Designing a minibinder against a DUF4160 domain protein

The surface covered by this binder lay on a DUF4160 domain-containing protein from Lachnospiraceae. It ran from a short, phenylalanine-rich strand and its flanking loops onto a helical face, with greasy side chains in the middle, positive charges at one end and negative charges at the other. The binder was a 92-residue minibinder that laid its second and third helices across this patch.

Target sequence: MPVPQFNCFFGLRIFYWSKEGRPLEPIHFHVAKRPREHSTKVWILEDRSLKVEYISDDIDKKTLSRVLVMMEQYVNEYISEWEDFFGERATYIKDH

Starting binder sequence: DLESFIRARISSLPKNSSDFGAFVPLLSYIEEIKEEGRASREDKEQLKETVENIFNFFVRRRRRRGRTEESREEIRKARITLYKILSYIESL

Folding the sequences together gives this model.
């Protein structure tokens, strides 16, 4: 499964799985040093903020914090990449 | 020094560009490495990869506007800055 090479900051890769289930989940990305099942999961919200769903136990949280700031800076690029790959508009989790 | 150089370059670009925000965590990481002493080879490789990815996003954004004279000039200037930053990282 392809992992975008442009999505690596501070030694952590930002990626998504090309075989998402159907219906497609709301837009999210994983963060890991090496892509693995149950990697840290991050939702992109409709207002372009990020919400961490869970943090895997093998990730350095200080480094993750820096990566999340980077992801916020490029959130529109992440949305575009997701939509281009899956061929449909992104949906977002409802966070009330 | 490189920090001052980067800050000056950031101030000369449009303030609403996320290109500016991307350098904040980069500078923070470099400052932490400098406080701890000499950078490891892994630190340098991670920093270089990060800077290259920032530059790749910068290029992508300019090319989405089309291949105009203005965007080509912006990319040319940014490439010069990229090489100076990479050289600085190697010297850490």
């Amino acid at each position: 499964m392809p992992v975008p090479q442009f999505n690596c900051f501070f030694g952590l890769r930002i990626f998504y799985w090309s075989k998402e289930g159907r219906p497609l989940e709301p837009i999210h990305f994983h963060v890991a040093k090496r892509p693995r099942e149950h990697s840290t999961k991050v939702w992109i919200l409709e207002d372009r903020s990020l919400k961490v769903e869970y943090i895997s136990d093998d990730i350095d949280k200080k480094t993750l914090s820096r990566v999340l700031v980077m992801m916020e800076q490029y959130v529109n690029e992440y949305i575009s990449e997701w939509e281009d790959f899956f061929g449909e508009r992104a949906t977002y989790i409802k966070d009330h | 020094d490189l920090e001052s150089f980067i800050r000056a370059r950031i101030s000369s670009l449009p303030k609403n560009s996320s290109d500016f925000g991307a350098f904040v965590p980069l500078l923070s990481y470099i400052e932490e490495i400098k406080e701890e002493g000499r950078a490891s080879r892994e630190d340098k490789e991670q920093l270089k990869e990060t800077v290259e990815n920032i530059f790749n996003f910068f290029v992508r954004r300019r090319r989405r506007r089309g291949r105009t004279e203005e965007s080509r000039e912006e990319i040319r200037k940014a490439r010069i800055t990229l090489y100076k930053i990479l050289s600085y990282i190697e010297s850490l």

All structures and effects described here are predictions from a structural model, plausible but never checked by experiment.

In the starting design, the binder's second helix ran along the target's Arg66, Val69, Met70 and Gln73. Its third helix covered the target's Cys8, Phe9 and Phe10 and reached Tyr74 and Glu77. A script chose the edits, and each mutant was made from and compared with the template, meaning the best design up to that point. Edited residues always belong to the binder.

1. Ala22 to Val, Glu42 to His, Arg60 to Glu and Arg64 to Ile made predicted binding much weaker. Val22 added a contact with the target's Gln73, but His42 lost the salt bridge to the target's Lys33. Glu60 still touched the target's Phe6, while Ile64 made no lasting contact. Removing two arginines and adding an acid near the target's acidic end may have hurt, though no edit was tested alone. The starting design remained the template.

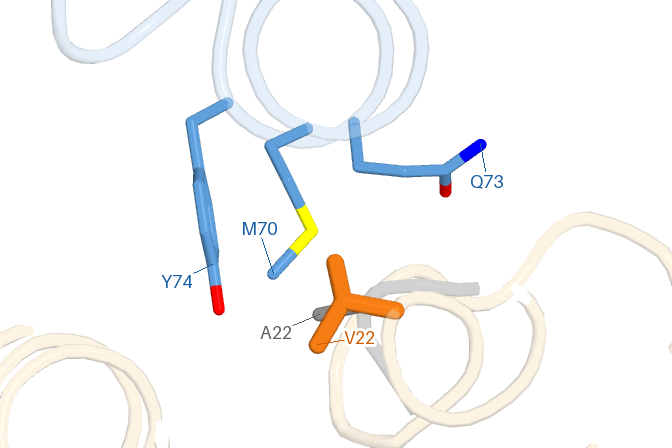
Ala22 to Val beside the target's Met70, Gln73 and Tyr74, with the old side chain in gray, the new one in orange and target residues in blue. Throughout, dashed lines are the polar contacts of just the one model drawn; the description keeps to bonds found in a majority of the models.

2. With Arg61 changed to Tyr, the mutant was less likely to bind, by the model. In the third helix, the arginine had hydrogen bonded to the backbone of the target's Gln73, leaned on Tyr74 and formed a salt bridge with Glu77. The tyrosine only grazed Glu77. Losing those contacts with nothing in return was the likely cost here, and the edit was dropped.

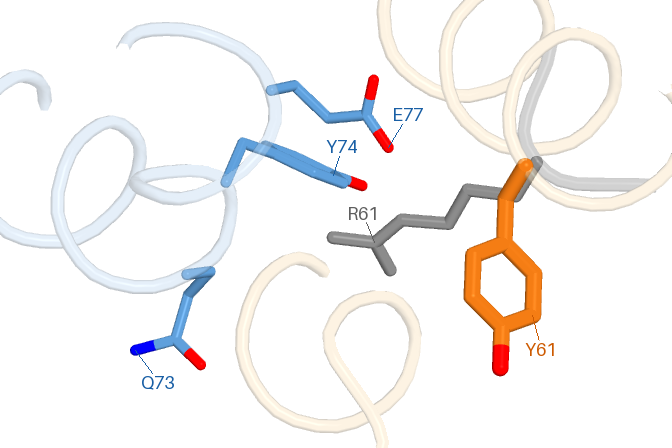
Arg61 to Tyr, with the target's Gln73, Tyr74 and Glu77.

3. Shortening Glu32 to Asp left predicted binding about the same. This second-helix residue no longer rested against the target's Lys62, but kept its salt bridges to Lys62 and Arg66. Either acid apparently had enough reach, and the template kept Glu.

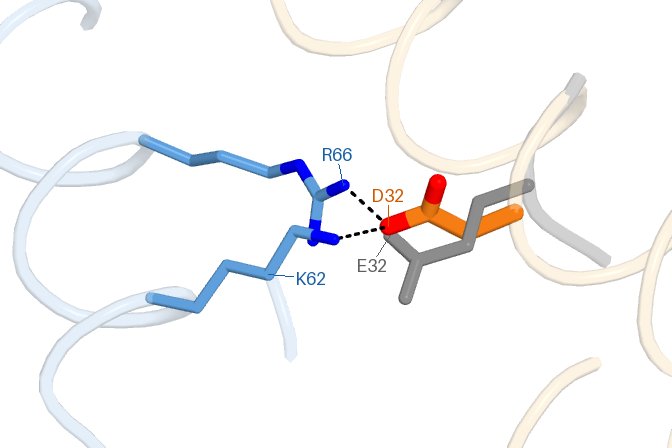
Glu32 to Asp, with the target's Lys62 and Arg66.

4. Glu49 to Ile made no real difference to predicted binding. Both side chains lay against the target's Cys8 from the third helix, although the binder's nearby Gln46 lost touch with the target's Phe10. A greasier residue seemed to offer little here and was not adopted.

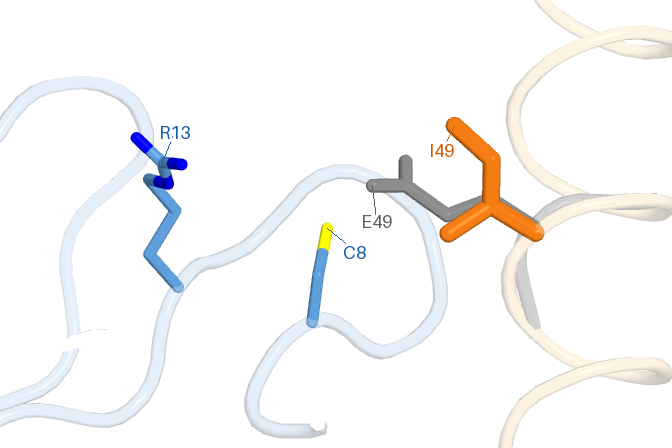
Glu49 to Ile near the target's Cys8 and Arg13.

5. A mutant combining Leu26 to Val, Glu42 to Leu, Glu49 to Asp and Phe57 to Leu was about as likely to bind as the template, by the model. Val26 settled against the target's Phe10, while positions 42 and 49 let go of Lys33 and Cys8. Of the target's Phe6, Phe9, Tyr74 and Glu77, all touched by Phe57, the leucine kept only Tyr74. Either these losses mattered little or the gain offset them. The template was unchanged.

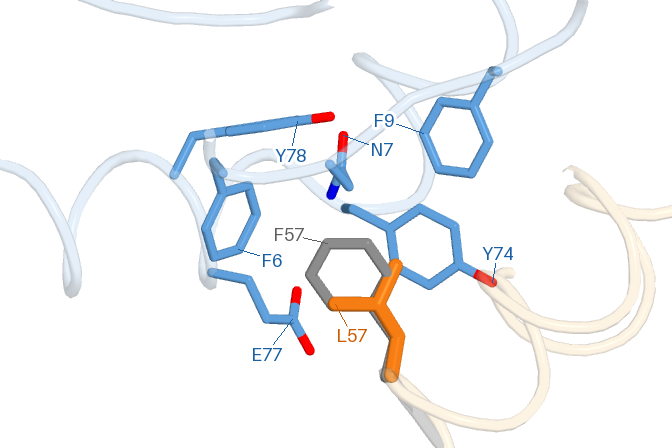
Phe57 to Leu among the target's Phe6, Phe9, Tyr74 and Glu77.

6. Ala39 to Pro, Asn53 to Ser, Ile54 to Met and Phe57 to Leu gave a mutant that was predicted to bind more tightly. Pro39 sat in a loop, out of contact with the target. Ser53 kept the hydrogen bond to the backbone of the target's Cys8 and the contact with Phe9, and also met Asn7. Met54 lay on the target's Met70, as isoleucine had, and Leu57 touched Phe6, Phe9 and Tyr74. The binder's unedited Arg60 now reached the target's Glu77 and the backbone of Ser80, while contacts along the second helix shifted. The third helix may have seated better, but no single edit could take the credit. All four entered the new template.

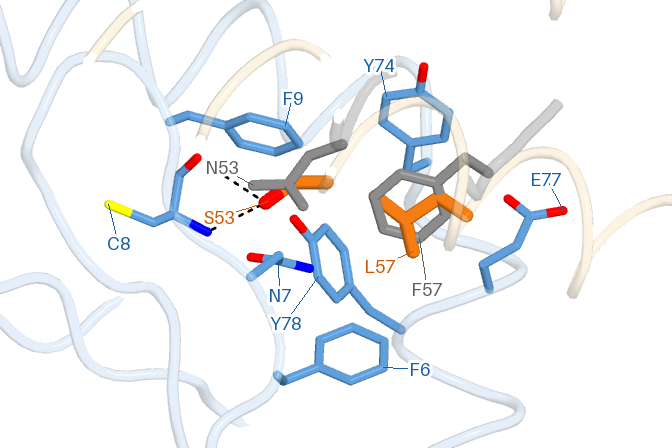
Phe57 to Leu and Asn53 to Ser, with the target's Asn7, Cys8, Phe9 and Tyr74.

7. Predicted binding became stronger when Gly21 was changed to Ile. Glycine, with no side chain, had only brushed the target's Gln73, whereas isoleucine nestled against it. Along the same second helix, the binder's Ser18 regained contact with Gln73, Pro25 returned to the target's Arg66, and Ser28 added a backbone hydrogen bond to Arg66. Isoleucine probably filled a gap, and replacing a flexible glycine may also have steadied the helix. This mutant became the template.

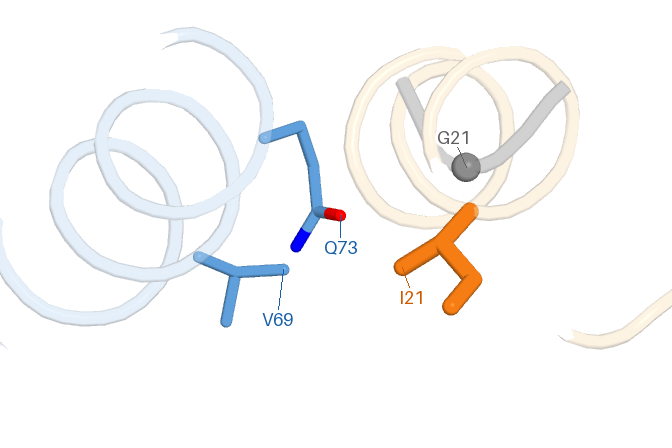
Gly21 to Ile beside the target's Val69 and Gln73.

8. Ser28 to Glu left the mutant about as likely to bind, by the model. An acid might seem a natural partner for the target's Arg66, but the glutamate made only glancing contact with it. The serine's hydrogen bonds disappeared, as did the contact between the binder's Tyr29 and Arg66. Those interactions were apparently dispensable, though Ser28 stayed in the template.

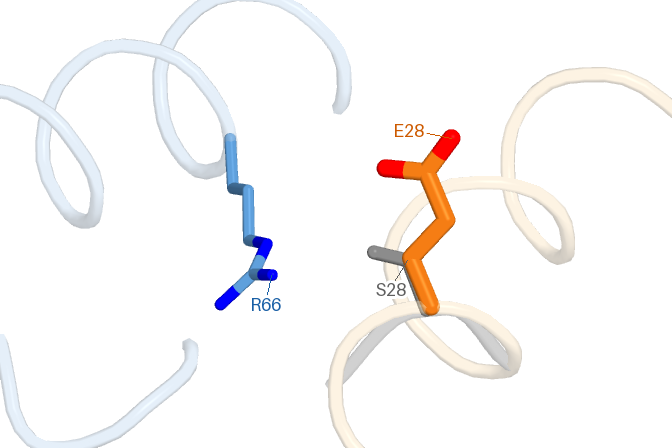
Ser28 to Glu next to the target's Arg66.

9. With Ser18 to Ala, Ile21 to Val, Leu26 to Val and Glu42 to Asp, the binder was predicted to bind more weakly. Ala18 lacked the hydroxyl to hydrogen bond with the target's Gln73, which the smaller Val21 still touched. Val26 gained closer contact with the target's Phe10 and Met70, but Asp42 lost the salt bridge to Lys33. Since that bridge had gone without net harm in mutant 5, a looser hold on Gln73 was a plausible cause. None of the edits was kept.

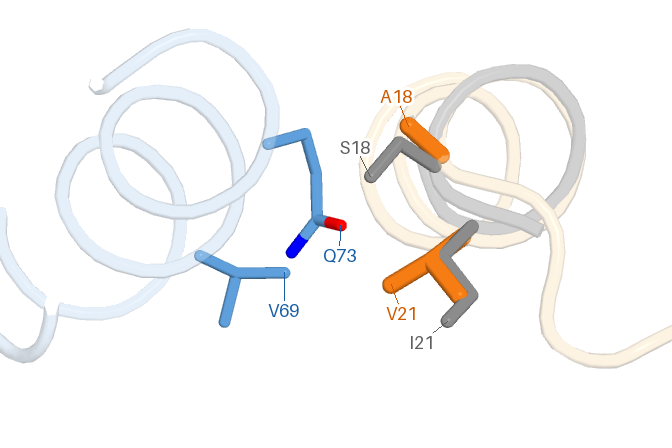
Ile21 to Val and Ser18 to Ala, with the target's Val69 and Gln73.

10. Leu26 to Gly, Glu32 to Asp, Ser53 to Arg and Arg61 to Leu made the mutant far less likely to bind, by the model. It could not be placed reliably on the target, so its contacts were unknown. Asp32 alone had been harmless earlier. Among the other edits, glycine could have loosened the second helix, Arg53 could have crowded the target's strand at Asn7 to Phe9, and Leu61 had no charge to offer Glu77. The template stood.

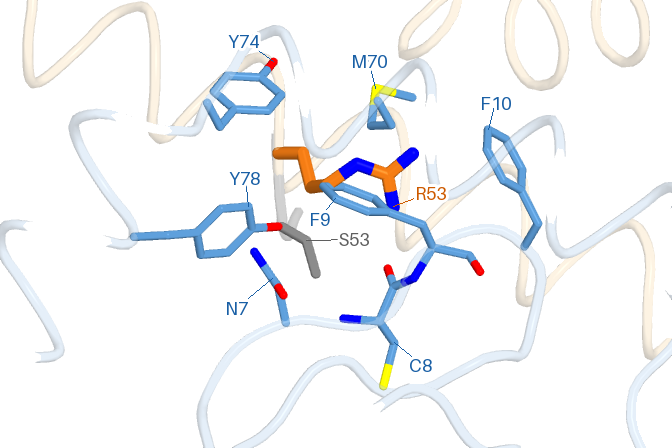
Ser53 to Arg laid onto the template's pose, near the target's Asn7, Cys8, Phe9 and Phe10.

11. Predicted binding was also much weaker with Glu32 to Lys, Met54 to Pro, Leu57 to Phe and Arg64 to Tyr, and the mutant was discarded. Again, no trustworthy arrangement of the complex emerged. Lys32 put a positive charge where an acid had paired with the target's Lys62 and Arg66, and Tyr64 could not repeat the arginine's salt bridge to Glu77. Proline lacks the backbone hydrogen that a helix needs, so Pro54 may have kinked the third helix over the target's Met70.

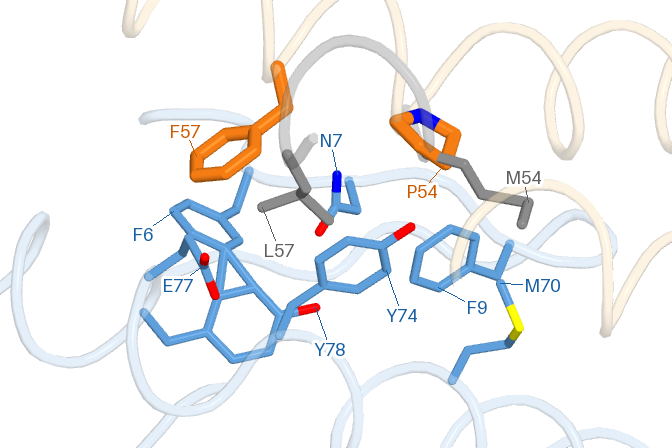
Leu57 to Phe and Met54 to Pro, with the target's Phe9, Met70 and Tyr74.

12. Pro25 to Leu, Tyr29 to Arg, Glu42 to Gln and Arg61 to Asp together left predicted binding roughly unchanged. Leu25 kept the target's Val69 and Met70 but lost Phe10 and Arg66, and Gln42 only skimmed Lys33. Arg29 sat near the similarly charged Arg66, and Asp61 near the similarly charged Glu77. New contacts from the binder's Ala22 to Met70 and from Met54 to Tyr74 may have compensated, but the contacts did not really explain the tie. Arg61 was evidently not essential in every setting. The template was retained.

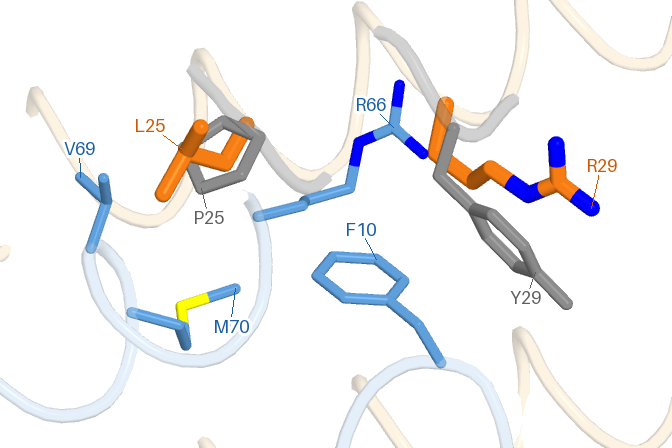
Pro25 to Leu and Tyr29 to Arg, with the target's Phe10, Arg66, Val69 and Met70.

13. The mutant carrying Ile21 to Ser, Ser28 to Lys, Glu49 to Ile and Arg60 to Tyr was predicted to bind more weakly. Ser21 still touched the target's Gln73 and Ile49 still touched Cys8, but Lys28 lost hold of Arg66, and the binder's Pro25 slipped off Phe10 and Arg66. Tyr60 made hydrogen bonds to the target's Glu81 and Asp84 where arginine had made salt bridges, while the binder's Arg64 picked up Asp84. Poorer charge matching at both ends may have contributed, as may the smaller residue at 21. The edits were set aside.

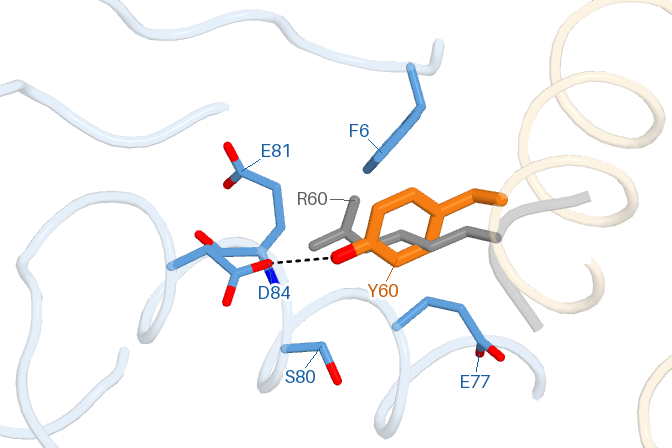
Arg60 to Tyr, with the target's Glu77, Ser80, Glu81 and Asp84.

14. After Pro25 to Val, Glu32 to Asn, Gln46 to Tyr and Thr50 to Tyr, the binder was much less likely to bind, by the model, and the template stayed. No dependable binding position was found. Thr50 had fitted against the target's Phe9 and Phe10 and hydrogen bonded to the Phe10 backbone, with Gln46 resting on Gly11. Two large rings may not have fitted so close to that loop, and Asn32 also removed the charge facing the target's Lys62 and Arg66.

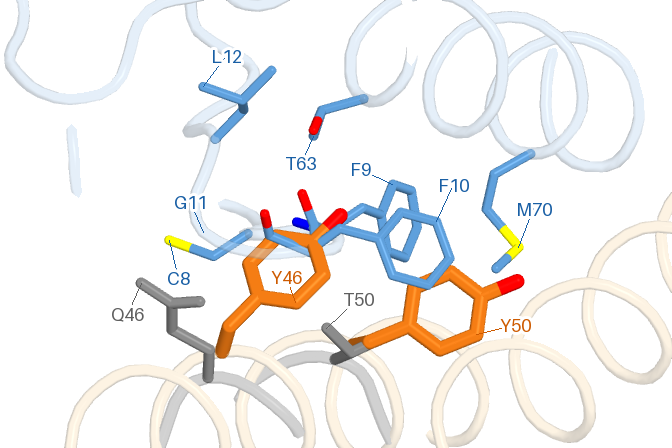
Thr50 to Tyr and Gln46 to Tyr laid onto the template's pose, near the target's Phe9, Phe10 and Gly11.

15. Glu52 to Asp weakened predicted binding and was not kept. Neither residue held a contact with the target, and the only loss was the backbone hydrogen bond between the binder's distant Ser28 and the target's Arg66. The contacts left the result unexplained. Aspartate suits helices less well than glutamate, so the third helix may have been less stable.

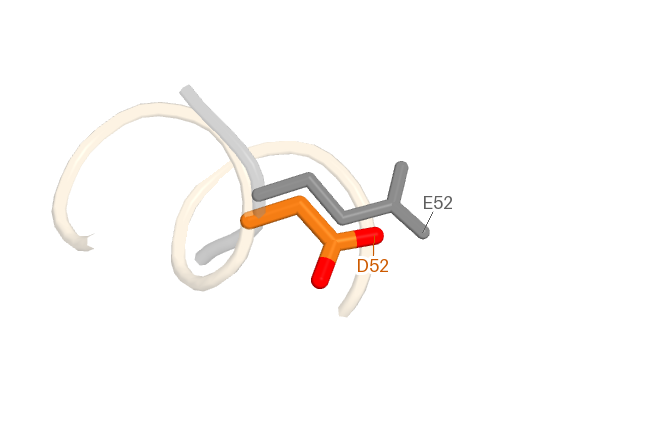
Glu52 to Asp, with no target residue near enough to be drawn.

16. Changing Leu57 back to Phe had little effect on predicted binding. The ring kept the target's Phe9 and Tyr74, lost Phe6, and reached Asn7, Glu77 and Tyr78. Meanwhile, the binder's Arg60 lost its salt bridge to the target's Asp84. This aromatic patch seemed to accept either hydrophobic residue, which suggested that Leu57 alone had not driven the gain in mutant 6. The template kept Leu.

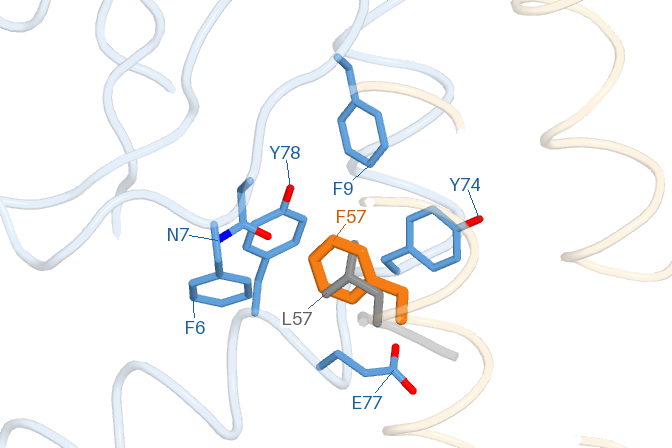
Leu57 to Phe among the target's Phe6, Phe9, Tyr74 and Tyr78.

17. With Tyr29 to Arg on its own, the mutant was predicted to bind about as tightly as the template. Arginine lay against the target's Phe10 and Arg66 just as tyrosine had, despite bringing two positive charges together. Its long stem and flat tip probably stood in for the ring. Tyr29 was retained.

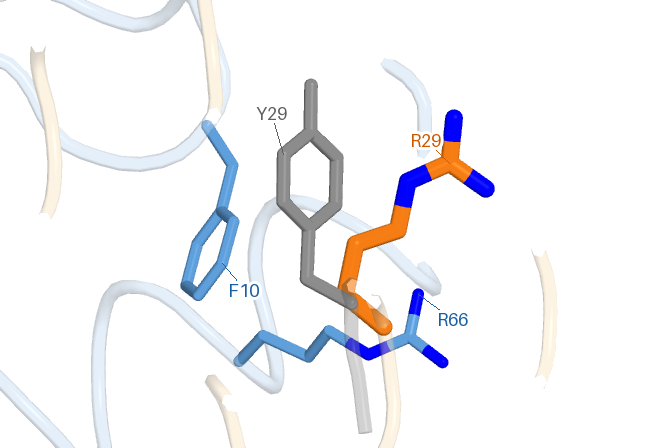
Tyr29 to Arg beside the target's Phe10 and Arg66.

18. Ser18 to Asn, Gln46 to Leu, Arg60 to Asn and Arg61 to Asn led to much weaker predicted binding. Asn18 still hydrogen bonded to the target's Gln73, but Leu46 only brushed Phe10 and Gly11, and the binder's Pro25 lost Phe10 and Arg66. The short, neutral asparagines at 60 and 61 gave up the salt bridges to the target's Glu77, Glu81 and Asp84. Stripping both arginines from this acidic patch was a likely, though not isolated, cause. Nothing was carried forward.

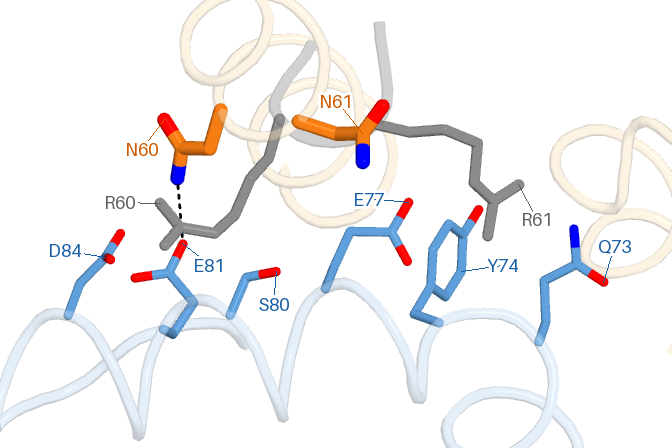
Arg60 to Asn and Arg61 to Asn, with the target's Gln73, Glu77, Glu81 and Asp84.

19. Leu26 to Met, Glu32 to Asp, Glu49 to His and Ser53 to Met produced a mutant predicted to bind far more weakly, so the template was unchanged. Met26 remained at the fringe of the interface, Asp32 kept its salt bridges and His49 still touched the target's Cys8. Met53 stayed against Asn7 and Phe9 but lost the hydrogen bond to the Cys8 backbone. Farther off, the binder's Arg60 lost the target's Asp84, and Arg61 lost Tyr74. As in mutant 10, a long side chain at 53 may have disturbed the fit against the strand.

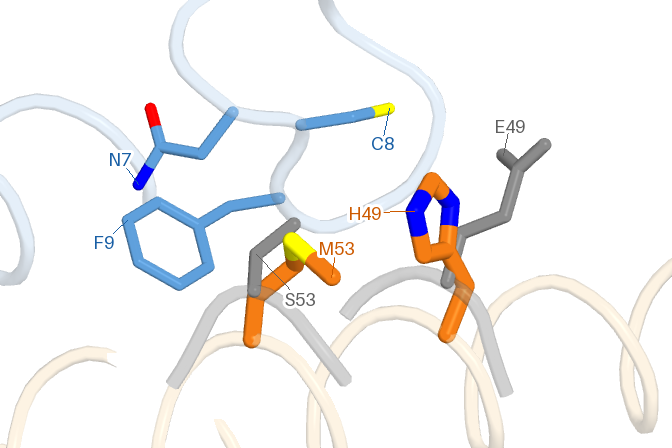
Ser53 to Met and Glu49 to His, with the target's Asn7, Cys8 and Phe9.

The best design overall was mutant 7, which carried Gly21 to Ile, Ala39 to Pro, Asn53 to Ser, Ile54 to Met and Phe57 to Leu. It was predicted to bind much more tightly than the starting design, and its interface was modelled with confidence.

Final binder sequence: DLESFIRARISSLPKNSSDFIAFVPLLSYIEEIKEEGRPSREDKEQLKETVESMFNLFVRRRRRRGRTEESREEIRKARITLYKILSYIESL

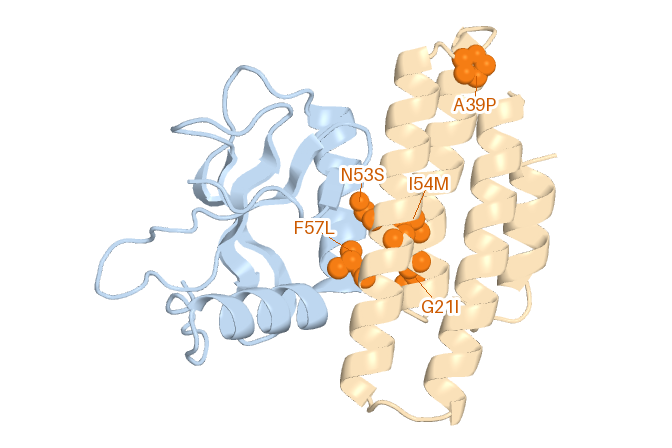
The whole final complex, with the target in pale blue, the binder in pale orange and the side chains that differ from the start as orange spheres.

Across the middle of this target, the predictions favored hydrophobic cover, with binder positions 25, 54 and 57 lying over the target's Phe9, Phe10, Met70 and Tyr74. Leu and Phe served equally at 57. Against the target's Gln73 they favored Ile over Gly at 21, the only gain traced to a single edit, with Ser18 supplying a hydrogen bond nearby. Along the target's strand and loop, the preferred designs had compact polar residues, Thr50 and Ser53, bonding to the backbone of Phe10 and Cys8.

At the ends of the patch, the predictions generally favored opposite charges: Glu or Asp at binder position 32 for the target's Lys62 and Arg66, and arginines at 60, 61 and 64 for its Glu77, Glu81 and Asp84, although one combination tolerated Asp61. Positions 28, 29 and 49 each accepted a very different side chain. The single edits to avoid were Tyr at 61 and Asp at 52. With less certainty, because they came only in combinations, the predictions also argued against bulky residues at 50 and 53, proline at 54, glycine at 26, and removing the charge at 32 or 60.